# Recognition of a bacterial UPF0235 protein by a nanobody

The target was H7K38_20030, a small bacterial protein of the UPF0235 family. The site combined its N-terminal strand, an acidic loop with the strands flanking it, and hydrophobic residues around the end of a helix.

Target sequence: MADIVVVTVKPGSRKGPLVETGPDGELTIYVREPAVDGKANAAVTRLLADHLGLPKSRVALVSGATSRQKRFRVT

Starting nanobody (VHH) sequence: EVQLVESGGGVVQPGGSLRLSCAASGSIFRIFSLYWYRQAAGIERELIARIASNGRTRYVDSVKGRFTISRDNSENTMYLQMNSLRAEDTGLYYCAKQKALYTTEDDVDIWGQGTLVTVSS

Folding the sequences together gives this model.
Amino acid sequence: MADIVVVTVKPGSRKGPLVETGPDGELTIYVREPAVDGKANAAVTRLLADHLGLPKSRVALVSGATSRQKRFRVT
Amino acid sequence: EVQLVESGGGVVQPGGSLRLSCAASGSIFRIFSLYWYRQAAGIERELIARIASNGRTRYVDSVKGRFTISRDNSENTMYLQMNSLRAEDTGLYYCAKQKALYTTEDDVDIWGQGTLVTVSS
């Protein structure tokens, strides 16, 4: 059974690469890559995997490819 | 599949203490946000405490200062330490797992079976 992880993404940000955790554990991920041709999505996936302590192959974007709120499957 | 099993319920006098445990089966326990709910007879289940994967906690006002939620990721176990128990704390206590992880939504994915706490003189 795969778990669903939700993140808010801030693409094209000089603040990146950064993972911020909110009071209830909410994740905001800042990446320098622009929201163009999936570049931000690839960077976010890498940062999320690193944050979770998992290999990238266990983390996959499943919805929100064109949205700032993205849902990832974690296996 | 993730399963949650509560234990530690029992009968205790007012002012007493009890420690509940919630054992989880699953390989990624450390990323879960977890809850304690309770249900008194004739009432809907109520959320009483939340613990995020990073250890941050939240409580409803009725239990603040008396109950402490904690987690031990090496044991895949969440706890509820209940002190200064009152008759109104009587009920069935459930552990629960957040459905959409890392959100402020308190929707539940998986429930335990519950453990009964009775506060009676």

Every structure and outcome described here was computed, not measured. Residues are numbered sequentially along each chain, not by an antibody scheme.

In the starting model, the binder's CDR1 loop lay against target Asp3, Leu52 and Val74. CDR2 faced target Pro23 and Asp24, while CDR3 ran alongside target Ile4 to Val6. Each variant made one edit to the working design, the best binder up to that point.

## The target's aspartates

With tyrosine in place of Phe32 in CDR1, the modelled interface improved greatly, and this variant became the working design. Both rings rested against target Asp3, but tyrosine also formed a hydrogen bond to it. The hydroxyl probably gave the carboxylate a polar partner at no cost in packing.

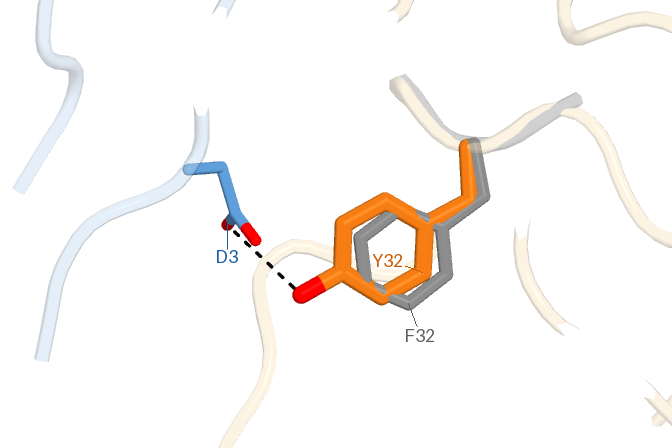
Tyrosine in place of Phe32 beside target Asp3, with the old side chain gray, the new one orange and target residues blue. These views use one predicted model apiece and draw its polar contacts as dashes; the text follows the consensus of the predictions, so the two can differ.

Threonine in place of Ala52 in CDR2 left the prediction about level and was not kept. Either side chain only grazed target Asp24, so the added hydroxyl and methyl apparently found little to do.

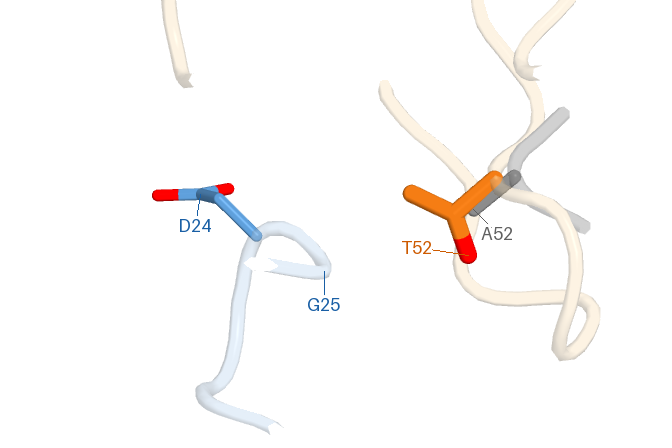
Threonine in place of Ala52, with target Asp24 and Gly25.

Aspartate in place of Tyr32 came out far behind in the prediction. The binder could no longer be placed reliably. A likely reason is that the edit removed both ring and hydroxyl while bringing a negative charge toward target Asp3.

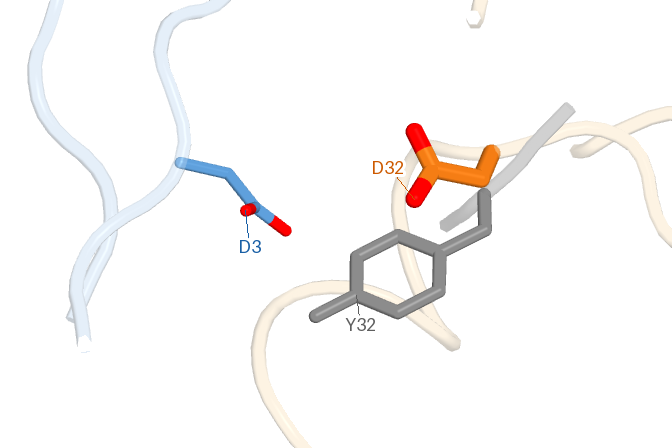
Aspartate in place of Tyr32, with target Asp3.

## The strand edge and the helix end

With phenylalanine in place of Leu101 in CDR3, the modelled interface deteriorated sharply. Leucine had nestled against target Asp3, Ile4 and Val5, while its backbone hydrogen-bonded to those of Ile4 and Val6, much as neighbouring strands pair in a sheet. The variant yielded no dependable arrangement, suggesting that a rigid ring fitted this spot poorly.

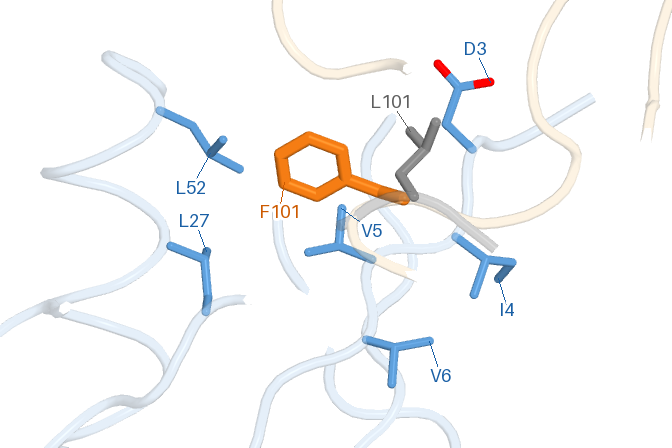
Phenylalanine in place of Leu101, with target Asp3 to Val6, Leu27 and Leu52.

Valine in place of Ser27 in CDR1 also fell far behind, leaving the predicted complex uncertain. The serine had no consistent target partner at this stage, so the contacts do not explain the loss.

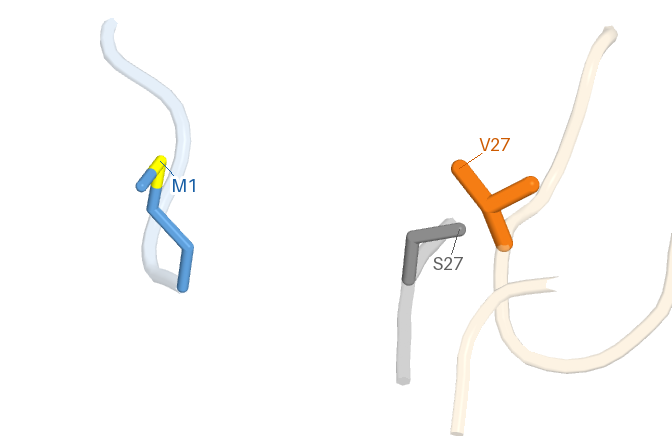
Valine in place of Ser27, with target Met1.

Leucine in place of Arg30 in CDR1 brought a large deterioration in the modelled interface. Arginine had donated a hydrogen bond to the backbone of target Leu52, and without it the binder's position was unresolved. Helix ends often expose carbonyl oxygens, which a hydrocarbon side chain cannot satisfy, and that may account for the result.

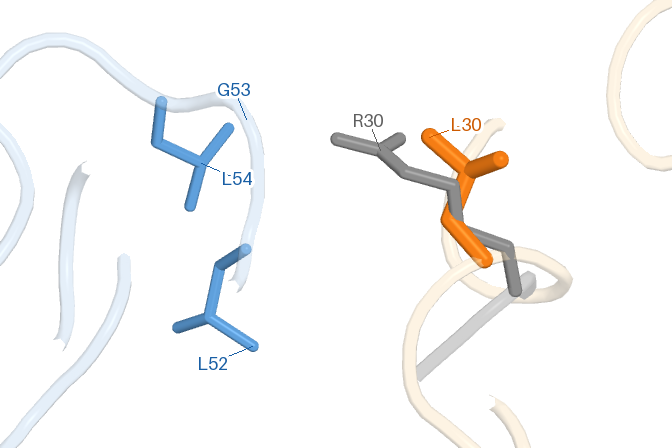
Leucine in place of Arg30, with target Leu52, Gly53 and Leu54.

## CDR3 between the target's strands

Glycine in place of Tyr102 in CDR3 came out ahead in the prediction and was carried forward. The ring had lain against target Val5, Leu27 and Leu52, whereas glycine made a main-chain hydrogen bond with the backbone of Leu27. Meanwhile, binder Ser27 gained a hydrogen bond to target Arg58, and binder Ile28 settled against target Asp3 and Leu52. Glycine's small size and flexible backbone may have let both loops seat differently.

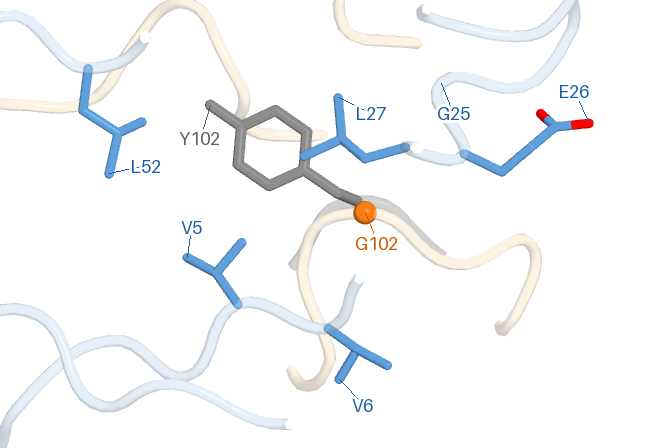
Glycine in place of Tyr102, with target Val5, Val6, Gly25 to Leu27, and Leu52.

The variant with leucine in place of Gly102 finished far behind, with no trustworthy model of the complex. A branched side chain may have obstructed the backbone's approach to target Leu27 without reproducing the packing of tyrosine's flat ring.

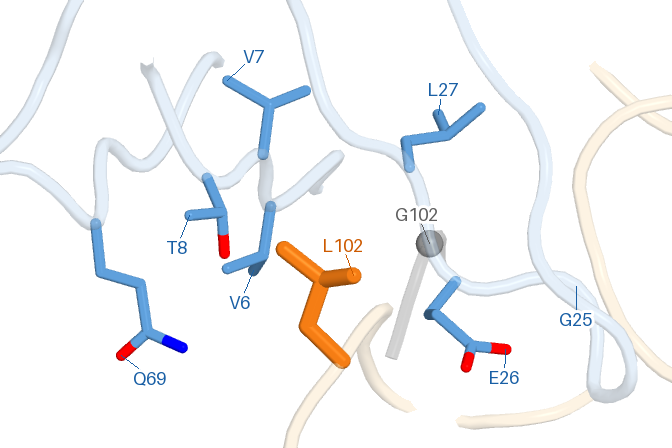
Leucine in place of Gly102, overlaid on the working design's pose, with target residues including Val6 and Gly25 to Leu27.

With alanine in place of Leu101, the modelled interface deteriorated greatly. The backbone hydrogen bonds to target Ile4 and Val6 survived, but packing shrank to Val5 alone, and binder Lys97 lost its salt bridge to target Asp3. Strand pairing apparently needed the support of leucine's larger hydrophobic surface.

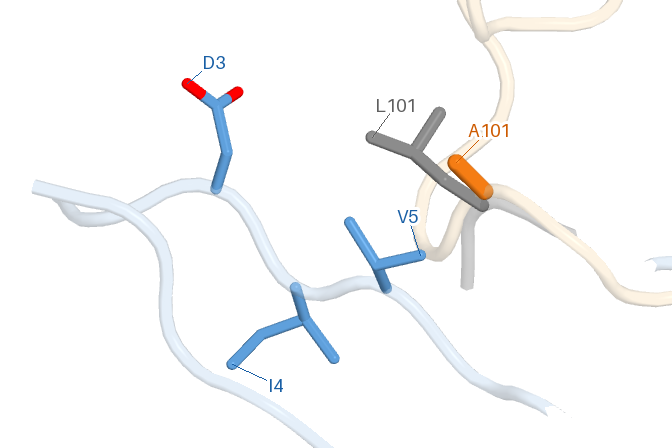
Alanine in place of Leu101, with target Asp3, Ile4 and Val5.

## The acidic loop and neighbouring strands

Threonine in place of Asn54 in CDR2 improved the modelled interface and entered the working design. Asparagine had hydrogen-bonded to the backbone of target Gly22 and Pro23. Threonine kept only the Pro23 bond but also pressed against that proline, while binder Arg50 lost its bond to the backbone of target Asp24. The new packing seems to have outweighed the polar contacts given up.

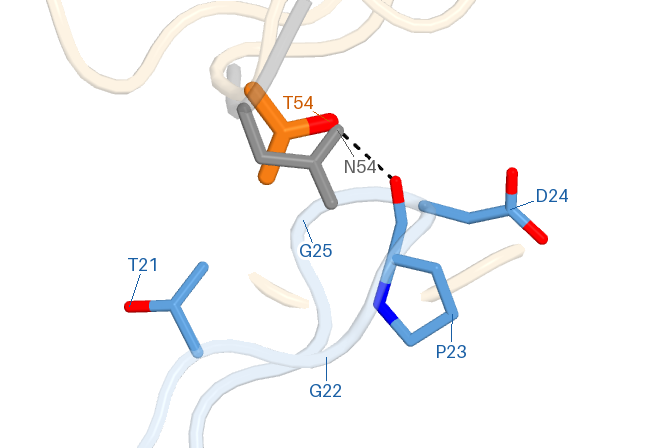
Threonine in place of Asn54, with target Thr21 to Gly25.

Tyrosine in place of Gly102 came out behind in the prediction. The restored ring touched target Val5, Gly25, Leu27 and Leu52, and binder Arg30 regained its bond to the Leu52 backbone. However, the main-chain bond to target Leu27 disappeared, along with the contacts that binder Ser27 and Ile28 had gained. Good local packing therefore appeared to come at the expense of fit elsewhere.

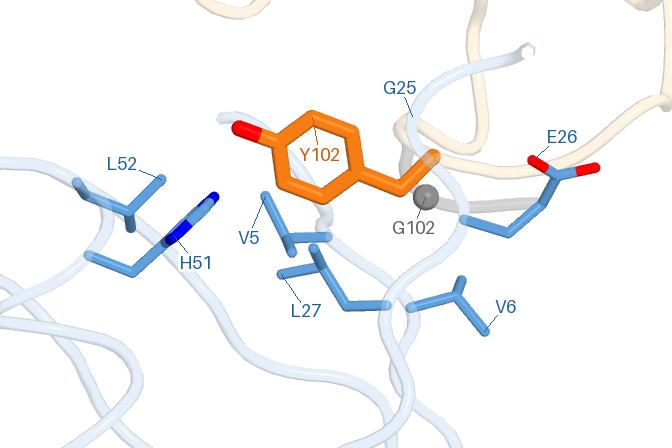
Tyrosine in place of Gly102, with target residues including Val5, Gly25, Leu27 and Leu52.

Glycine in place of Lys99 in CDR3 caused a steep deterioration, and the prediction offered no secure placement. Lysine had merely brushed target Ile4, so direct contacts do not account for this. Glycine may have loosened the loop that presents binder Leu101.

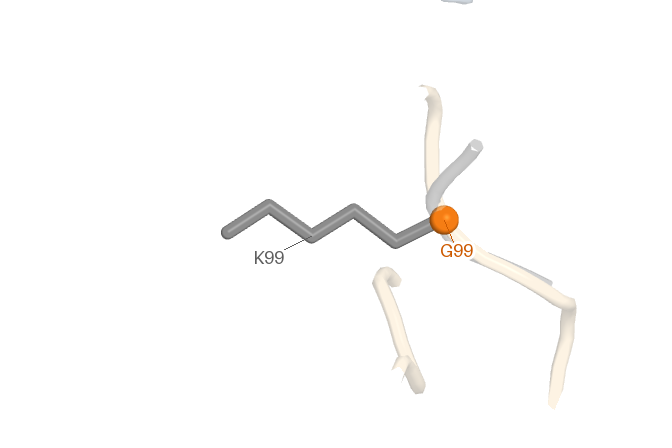
Glycine in place of Lys99, overlaid on the working design's pose.

## The hydrophobic patch and its rim

With leucine in place of Ile28 in CDR1, the modelled interface deteriorated. Both isomers met target Asp3, Leu52 and Val74, but binder Ser27 lost its hydrogen bond to target Arg58, and binder Ile31 lost contact with target Val5. Moving the side chain's branch point probably shifted its neighbours in the loop.

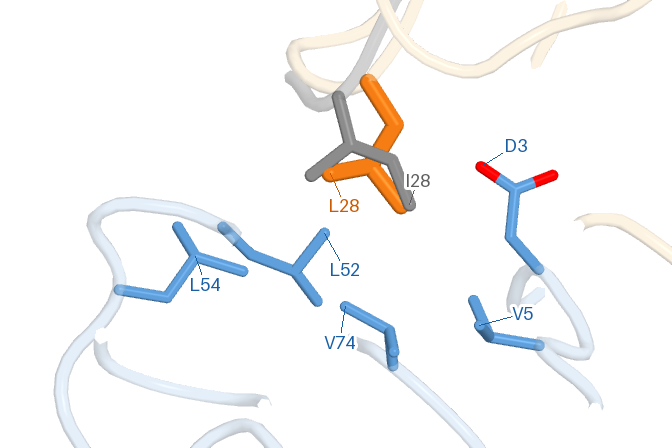
Leucine in place of Ile28, with target Asp3, Val5, Leu52, Leu54 and Val74.

Asparagine in place of Arg56 in CDR2 made little difference to the prediction, and arginine stayed. Its packing against target Pro23 and salt bridge with Asp24 gave way to a hydrogen bond to the Pro23 backbone, while binder Arg50 recovered its bond to the backbone of target Asp24. The gains and losses seem to have balanced.

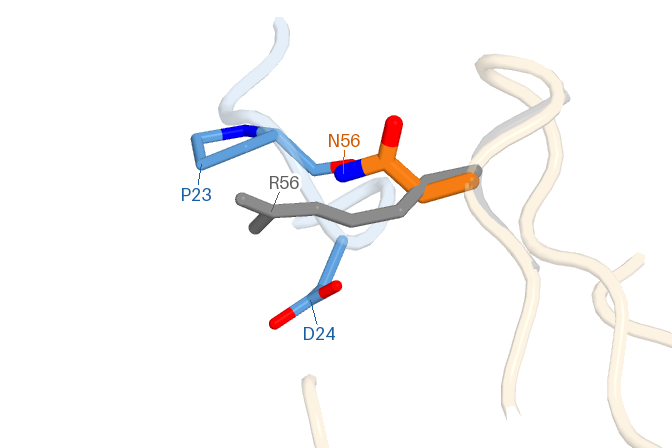
Asparagine in place of Arg56, with target Pro23 and Asp24.

Valine in place of Gly102 came out far behind, and the binder found no convincing modelled position. Like leucine, valine may have hindered the backbone bond to target Leu27. Size alone cannot be the reason, since the larger tyrosine cost less.

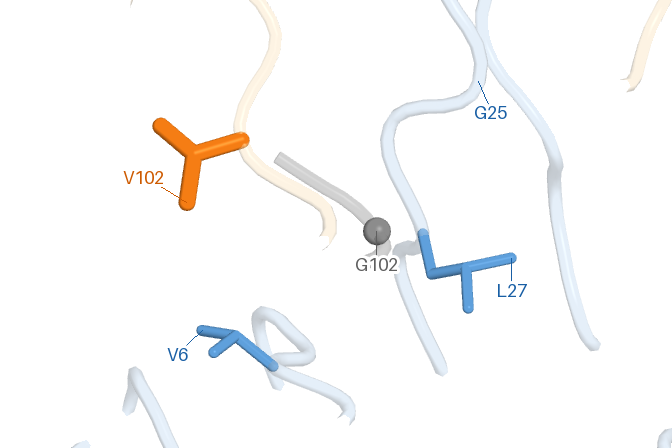
Valine in place of Gly102, overlaid on the working design's pose, with target Val6, Gly25 and Leu27.

The modelled interface deteriorated severely with tyrosine in place of Leu101. Backbone pairing persisted, and the ring touched target Val5 and Leu27, but packing against Asp3 and Ile4 was gone. Binder Ser27 and Ile31 also parted from target Arg58 and Val5, respectively. Together with phenylalanine and alanine, this suggested a space closely matched to leucine.

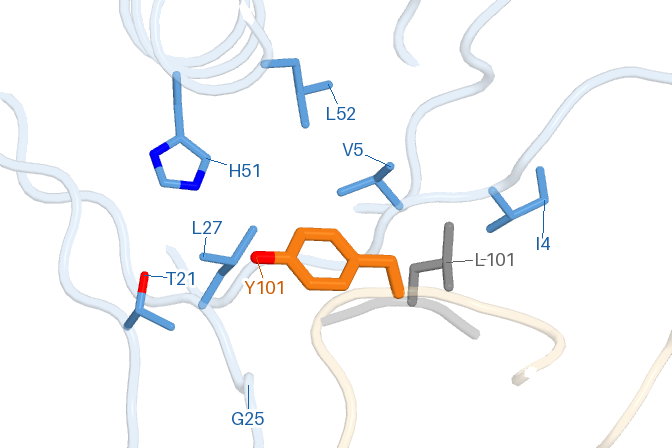
Tyrosine in place of Leu101, with target residues including Ile4, Val5, Leu27 and Leu52.

Glycine in place of Ile28 put the variant far behind in the prediction. The position lost its hold on target Asp3, Leu52 and Val74. Binder Ser27, Ile31 and Leu101 lost, respectively, the bond to target Arg58 and the packing against Val5 and Ile4, while binder Asp109 came near the like charge of target Asp3. Isoleucine thus appeared to brace the interface well beyond its own contacts.

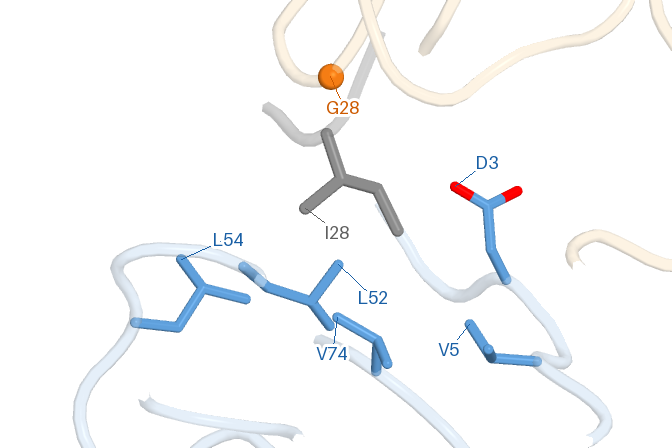
Glycine in place of Ile28, with target Asp3, Val5, Leu52, Leu54 and Val74.

## The interface as a whole

The best design carried tyrosine in place of Phe32, threonine in place of Asn54 and glycine in place of Tyr102. It came out far ahead of the start, with a confidently predicted interface.

Final nanobody sequence: EVQLVESGGGVVQPGGSLRLSCAASGSIFRIYSLYWYRQAAGIERELIARIASTGRTRYVDSVKGRFTISRDNSENTMYLQMNSLRAEDTGLYYCAKQKALGTTEDDVDIWGQGTLVTVSS

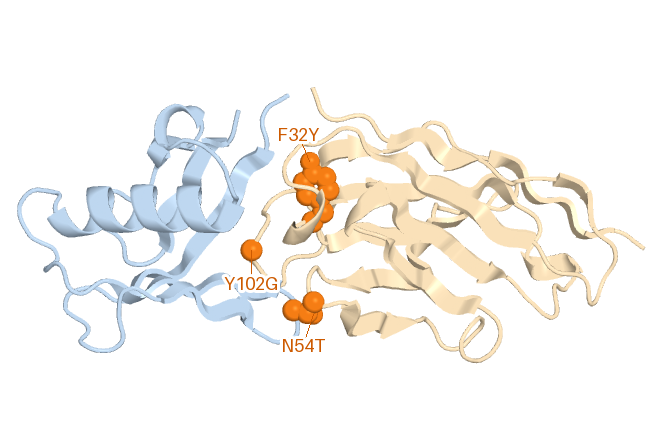
The final complex, with the target pale blue, the binder pale orange and the side chains that differ from the start as orange spheres.

In CDR3, the predictions favored a backbone that bonded to the target's strands, with leucine at 101 packing along target Asp3 to Val5 and glycine at 102 meeting target Leu27. In CDR1, they favored isoleucine at 28 against target Leu52 and Val74, serine at 27 facing target Arg58, and arginine at 30 bonding to the helix backbone, finally at target His51. Target Asp3 was best served by the hydroxyl of binder Tyr32, alongside a salt bridge from binder Lys97.

In CDR2, the predictions preferred threonine at 54 against target Pro23. Binder Arg56 and Arg58 paired with target Asp24, although asparagine at 56 did about as well, as did threonine at 52. The predictions weighed against an acid at binder position 32, aromatic rings or alanine at 101, and branched aliphatic side chains at 102. They also disfavored valine at 27, leucine at 28 or 30, and glycine at 28 or 99.